Client: My starting design is an 80-residue minibinder against the bifunctional UDP-N-acetylglucosamine pyrophosphorylase / glucosamine-1-phosphate N-acetyltransferase from Halorubraceae. How does it sit?

The target sequence, possibly a single domain, is: MVGPDAKVGHAVEVKNSVLMEGATIGHLSYVGDSVLGRDVNFGAGTVVANLRHDDGTVQLRVKGESTDTGRRKFGVVGGDGAKTGIDTTLNASVKLDSDARTGPGETVTRDIHTEY

The starting binder is: SNIKDQFEKMLLYLIFIGPEPRKSGIEQLRNFLAEQAKKYPKEEVKEAVEEARKIAKKIKDKKIREKVEKVIEEIEKEIQ

Folding the sequences together gives this model.
């Protein structure tokens, strides 16, 4: 699903993902099995992994406690307004809290929190 | 089914954005699910809702669990 005013850049692949209103995915990105909130901005060349390399089901955290999704494939959850720098790599099951930021070329293996 | 997958993804969005999901995101999800549900057999839609409930019941934080379960209930009413 691609919501109102969402933008998918040139040479981007979006598979089995939900992009909310105003989400923008920069050129040459890959986004699979993910849910991205409103006005999320993925910089050009952002790549989302969607499989665990240990073949387990994806675990996601709620207030630090793991919840089993039961899913084999899951990319990332991007909170409203989250932004990635160019060439960001996101591991499967990573959560970007609302307004989270990555720098250019960052490899993200843990949730990024902006809790207040 | 595809609708089952969409329900589960949207549930996971609600669970993992934090304890207070933004209202506009919930509304967009509800509208999408209501439109998609019209395209599928009612039995598949009911199964998708049940799968979403199973994931929601695993949420340990009571406040978030109750909020997510309430959203699922509201969506279920919209697709009846």

Consultant: Mostly on its first helix. Binder Asp5 and Glu8 form salt bridges with target Arg71, while Lys9, Leu12, Tyr13 and Phe16 lie against a largely nonpolar surface that includes target Met20, Val35, Leu60, Phe74 and Val77. The second helix reaches target Met1 and Met20. Every structure and outcome here is computed rather than measured.

Client: Each round changes the baseline, the best binder so far. Round 1 combines p.Leu12Tyr and p.Phe16Val in the first helix. Leu12 touches target Leu60, Thr69 and Phe74; Phe16 touches target Leu60, Val77 and Lys95. Is predicted binding up, down or flat?

Consultant: Up, so both carry forward. Each new side chain keeps its predecessor's partners, though a backbone hydrogen bond to target Lys95 goes. Shifting bulk from position 16 to 12 may fit the surface better, but neither change can be credited alone.

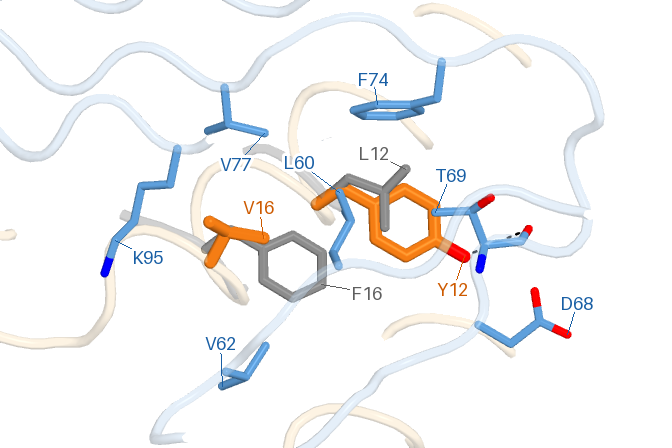
Changes p.Leu12Tyr and p.Phe16Val near target Leu60, Phe74 and Val77, with old side chains gray, new ones orange and target residues blue. These views use one predicted model apiece and draw its polar contacts as dashes; the text counts only contacts that most of the models share.

Client: Round 2 makes the loop changes p.Ser24Lys and p.Lys60Leu. Ser24 grazes target Arg38 and Asp80, and Lys60 forms a salt bridge with target Glu65. Does this variant hold on more tightly?

Consultant: Seemingly not; its predicted grip loosens. Leu60 meets target Glu65 without a charge to offer, and Lys24 lies against the likewise positive target Arg38. Either could be responsible.

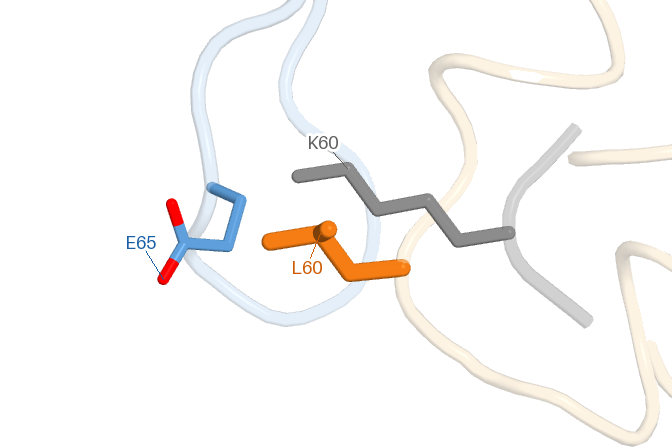
Change p.Lys60Leu beside target Glu65.

Client: Round 3 is p.Gln28Phe, in the second helix, where the glutamine contacts target Met20 and Arg38. Is it tolerated without loss of affinity?

Consultant: No, affinity is predicted to fall. The ring keeps target Met20 and reaches Gly3 and Pro4, but leaves Arg38. A polar side chain probably suits this partly charged edge better.

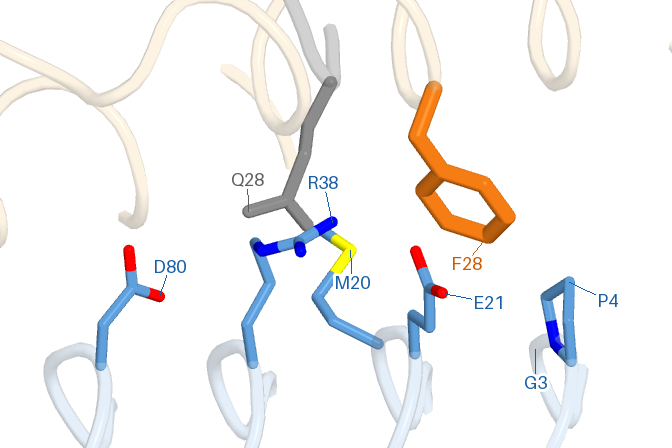
Change p.Gln28Phe with target Gly3, Pro4, Met20 and Arg38.

Client: Round 4 brings p.Met10Trp and p.Ile15Met to the first helix. Met10 rests on target Met20, and Ile15 on target Val62. Up, down or flat?

Consultant: Flat in the prediction, so the baseline stays. Both contacts survive, and Trp10 adds target Val18. These positions seem to accept other nonpolar side chains without obvious benefit.

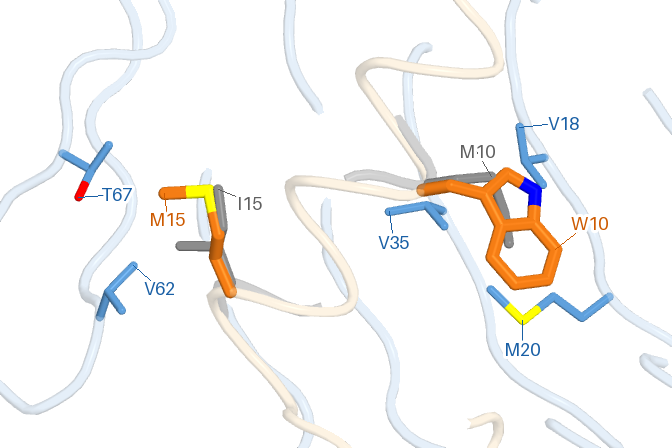
Changes p.Met10Trp and p.Ile15Met near target Val18, Met20 and Val62.

Client: Round 5 pairs p.Gln6Tyr with p.Val16Gly. Gln6 only brushes target Met1 and Val18, while Val16 sits against target Leu60, Val77 and Lys95. Is the hold tighter?

Consultant: Seemingly not; the modelled grip stays similar, and neither is kept. Tyr6 finds no steady partner. Gly16 gives up the side-chain contacts, but its backbone hydrogen-bonds to target Ser98 and Tyr116, which may compensate.

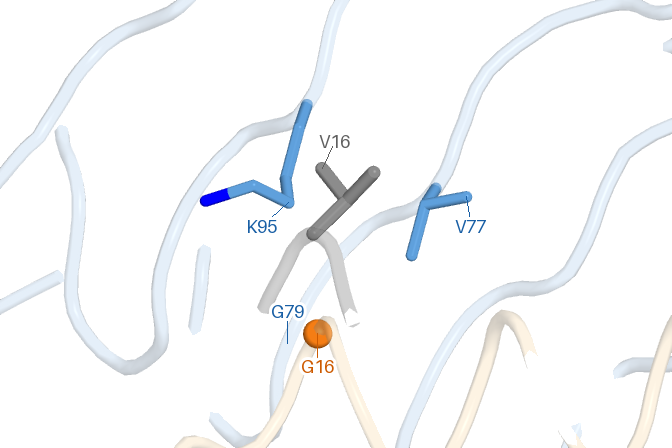
Change p.Val16Gly near target Val77, Gly79 and Lys95, with the old binder laid onto the new pose.

Client: Round 6 is p.Lys9Asp. This first-helix lysine hydrogen-bonds to the backbone of target Asn16, touches target Ser17, Val18, Asp33, Ser34 and Val35, and sits near the positive target Arg71. Is the swap tolerated?

Consultant: No, computed affinity drops. Aspartate gains a salt bridge with target Arg71, but of the old contacts keeps only Val35. The charge pairing apparently cannot make up for the surface left uncovered.

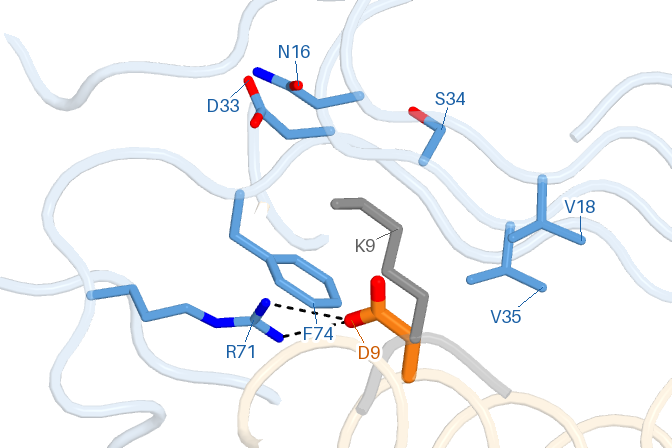
Change p.Lys9Asp among target Asn16, Val18, Asp33, Val35 and Arg71.

Client: Round 7 puts p.Lys9Leu in place of that same lysine. Which way does binding go?

Consultant: Up, by prediction, and Leu9 joins the baseline. It loses the hydrogen bond but covers target Ser17, Val18, Val35 and Phe74, with no positive charge near Arg71. Taken with the aspartate result, this suggests the site favors nonpolar bulk over either charge.

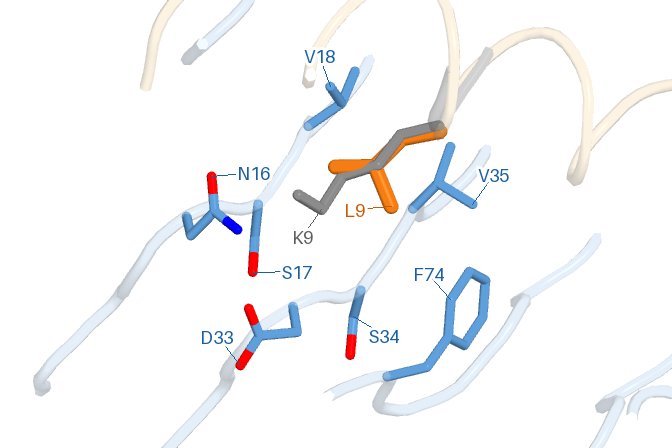
Change p.Lys9Leu among target Ser17, Val18, Val35 and Phe74.

Client: Round 8 is p.Ile17Val, late in the first helix. The isoleucine touches target Val77, Gly79 and Lys95. Does the variant grip more tightly?

Consultant: Seemingly not; the predicted hold weakens. Valine retains only target Gly79. It is one carbon smaller, and that extra reach appears to matter.

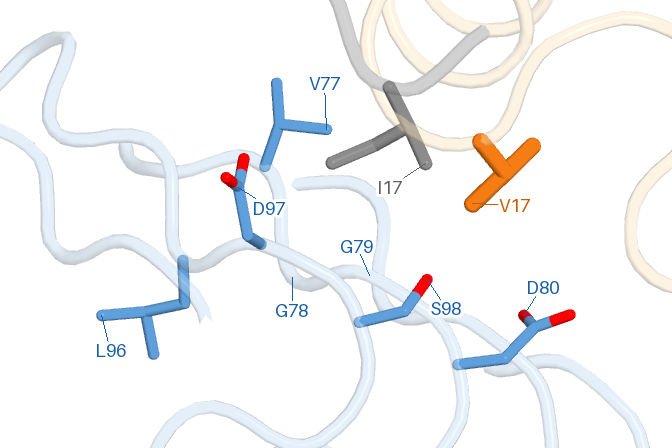
Change p.Ile17Val near target Val77, Gly79 and Asp80.

Client: Round 9 combines p.Glu8Lys and p.Leu9Lys. Glu8 has its salt bridge with target Arg71, and Leu9 covers the patch around target Val35 and Phe74. Does affinity survive?

Consultant: No, the predicted loss is large, and the binder shifts position. Lys8 hydrogen-bonds to the backbone of target Thr69 instead, while Lys9 bonds to target Asn16 and leaves Val18 and Phe74. Losing the salt bridge and the nonpolar cover probably both hurt.

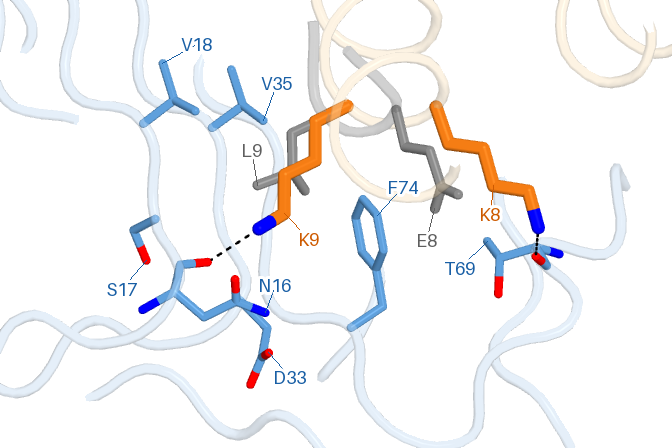
Changes p.Glu8Lys and p.Leu9Lys near target Asn16, Val35, Thr69 and Phe74.

Client: Round 10 tries p.Gln28Phe on the baseline containing Leu9. Gln28 still meets target Met20 and Arg38. Up, down or flat?

Consultant: Far down in the prediction. The ring lies on target Pro4 and Met20, again without Arg38. Binder Tyr13 and Ile17 also lose target Val77, and Val16 loses target Leu60, so the ring may be unsettling the first helix.

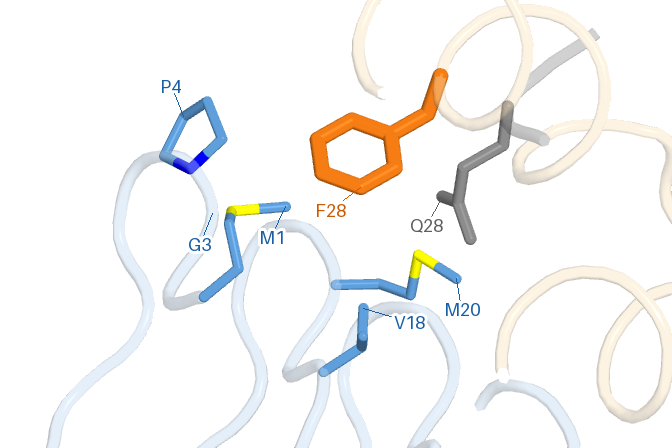
Change p.Gln28Phe near target Pro4 and Met20, with the old binder laid onto the new pose.

Client: Round 11 is p.Tyr13Ala. The tyrosine spans target Met20, Val35, Gly37 and Val77 and hydrogen-bonds to target Asp80. Is the hold any tighter?

Consultant: Seemingly not; the computed grip slackens. Alanine keeps only target Val35 and Val77, and the hydrogen bond disappears. A methyl group is probably too small for so broad a patch.

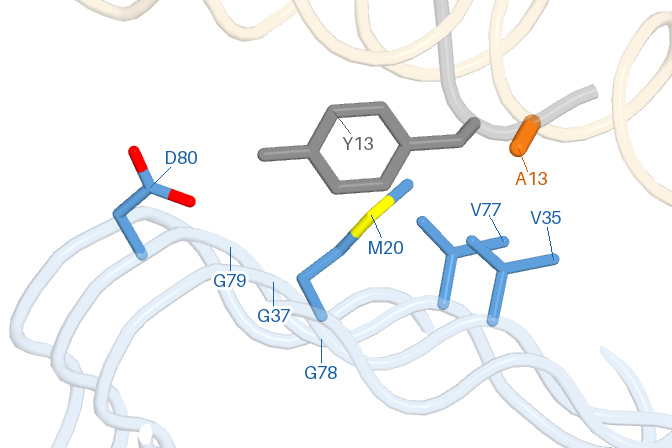
Change p.Tyr13Ala with target Met20, Val35, Val77 and Asp80.

Client: Round 12 is p.Glu35Met, at a second-helix position with no steady target contact. Is it tolerated?

Consultant: Yes, and predicted affinity even improves, so it carries forward. The methionine has no steady partner either, so the contacts do not explain the gain.

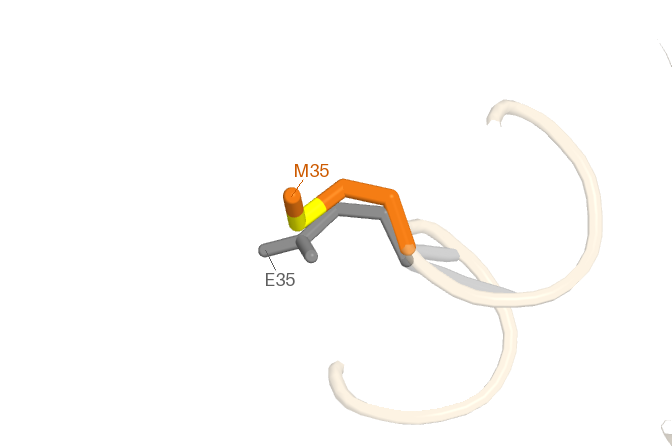
Change p.Glu35Met, with no target residue close enough to draw.

Client: Round 13 joins p.Glu20Lys with p.Gln28Phe. Glu20, in a loop, has no lasting target contact, and Gln28 now only skims target Met20, Arg38 and Asp80. Where does binding go?

Consultant: Down, as modelled. Lys20 gains a salt bridge with target Asp97, and Phe28 meets target Met20 and Glu21, but binder Lys60 loses its bridge to target Glu65. Given its earlier results, the phenylalanine is the likelier cause.

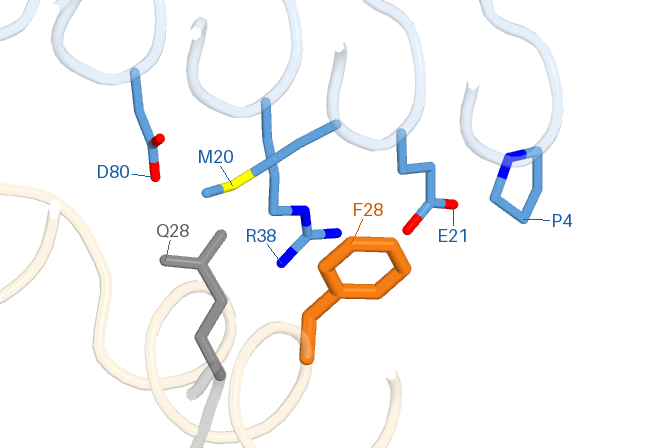
Change p.Gln28Phe near target Met20, Glu21 and Arg38.

Client: Round 14 is p.Glu8Gln, at the salt bridge with target Arg71. Does this one hold more tightly?

Consultant: Seemingly not; its predicted grip loosens sharply. Glutamine is nearly the same shape and still hydrogen-bonds to target Arg71, so the negative charge is probably what counts. That also fits the loss when lysine occupies position 8.

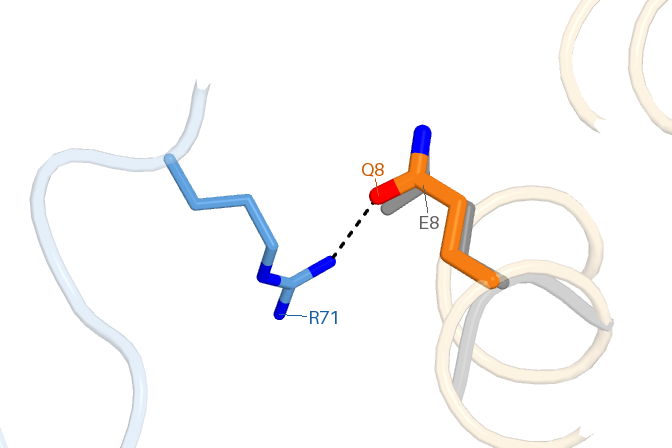
Change p.Glu8Gln beside target Arg71.

Client: Round 15 makes p.Tyr13Trp and p.Lys60His. Tyr13 covers target Met20, Val35, Gly37 and Gly79 and hydrogen-bonds to target Asp80; Lys60 pairs with target Glu65. Are they tolerated?

Consultant: Yes, and computed affinity rises, so both enter the baseline. Trp13 covers target Met20, Val35, Gly37 and Val77 and hydrogen-bonds to the backbone of target Gly78. His60 hydrogen-bonds to target Glu65. The larger ring may fill the patch better, though the two effects cannot be separated here.

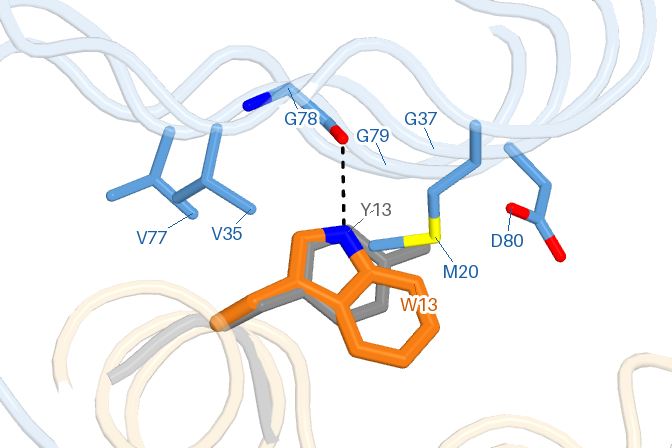
Change p.Tyr13Trp among target Met20, Val35, Val77 and Gly78.

Client: Round 16 is p.Ala52Gly, in the third helix, where the alanine makes no steady target contact. Up, down or flat?

Consultant: Down, the prediction says. Glycine has no target partner either, so the contacts offer no clear reason. It does tend to destabilize helices, which could weaken the binder's own fold.

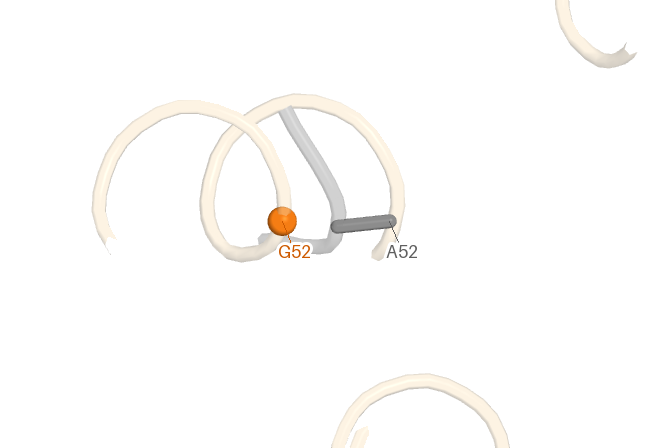
Change p.Ala52Gly, with no target residue near enough to show.

Client: Round 17 pairs p.Trp13Tyr with p.Lys23Pro. Trp13 lies on its nonpolar patch, bonded to target Gly78, and the loop residue Lys23 grazes target Arg38. Is the grip tighter?

Consultant: Seemingly not; it is predicted to loosen. Tyr13 covers much the same patch and bonds to target Asp80 instead, while Pro23 still only grazes target Arg38. This fits a preference for tryptophan, but proline may also strain the loop.

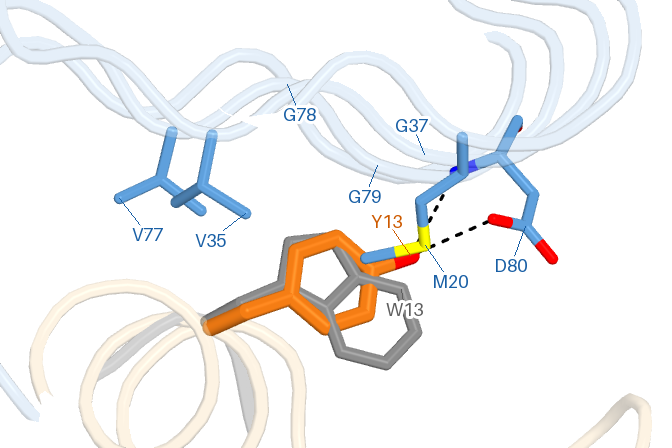
Change p.Trp13Tyr with target Val35, Val77, Gly78 and Asp80.

Client: Round 18 is p.Asp5Gln with p.Gln6Ile, early in the first helix. Asp5 forms a salt bridge with target Arg71, and Gln6 touches target Met1 and Val18. Are they tolerated without loss?

Consultant: Yes, with predicted affinity about unchanged, so the baseline stands. Gln5 hydrogen-bonds to target Arg71 and touches Asn16, while Ile6 keeps the old partners. Charge seems less important at position 5 than at 8, unless the isoleucine masks a loss.

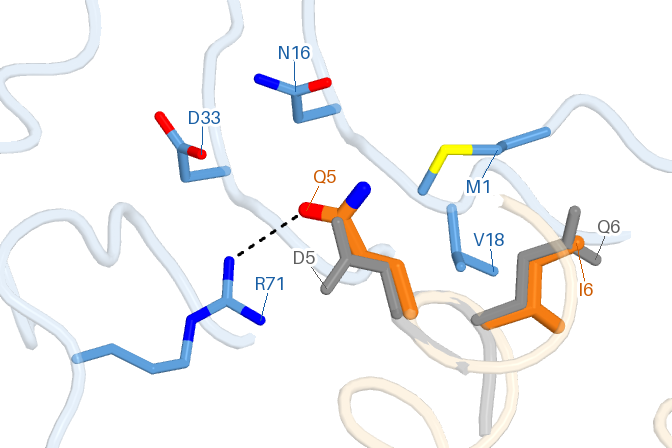
Changes p.Asp5Gln and p.Gln6Ile near target Met1, Asn16, Val18 and Arg71.

Client: Which design comes out best overall?

Consultant: The one from round 15, carrying p.Lys9Leu, p.Leu12Tyr, p.Tyr13Trp, p.Phe16Val, p.Glu35Met and p.Lys60His. It is predicted to bind far better than the start, with a confidently modelled interface.

Its sequence is: SNIKDQFELMLYWLIVIGPEPRKSGIEQLRNFLAMQAKKYPKEEVKEAVEEARKIAKKIHDKKIREKVEKVIEEIEKEIQ

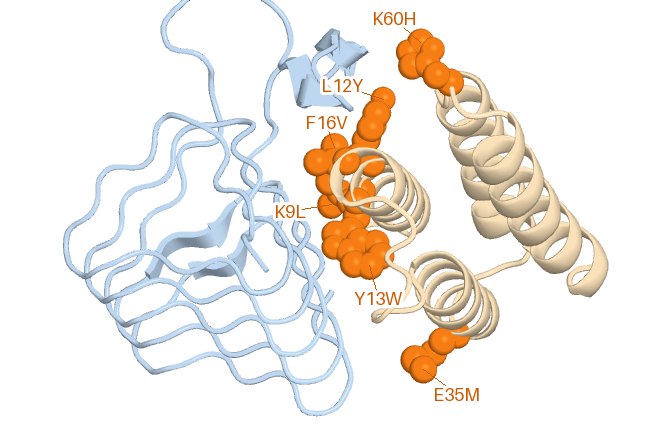
The whole final complex, with the target pale blue, the binder pale orange and side chains that differ from the start as orange spheres.

Client: So what does this target want from a binder?

Consultant: The predictions favor a helix with a nonpolar face and an acidic anchor. Position 8 wants a negative charge for target Arg71. Position 9 wants a leucine-like side chain over target Val18, Val35 and Phe74. Position 13 wants a large aromatic between target Met20 and Val77, and position 17 needs isoleucine's reach to target Val77 and Lys95. Tyr12 and Val16 work as a pair around target Leu60.

At the edges, they favor glutamine at 28 near target Arg38 and a hydrogen-bond donor at 60 for target Glu65. Away from the interface, Met35 helps for reasons that remain unclear. They disfavor removing the acid at 8, placing a charge at 9, shrinking 13 or 17, and putting phenylalanine at 28 or glycine at 52.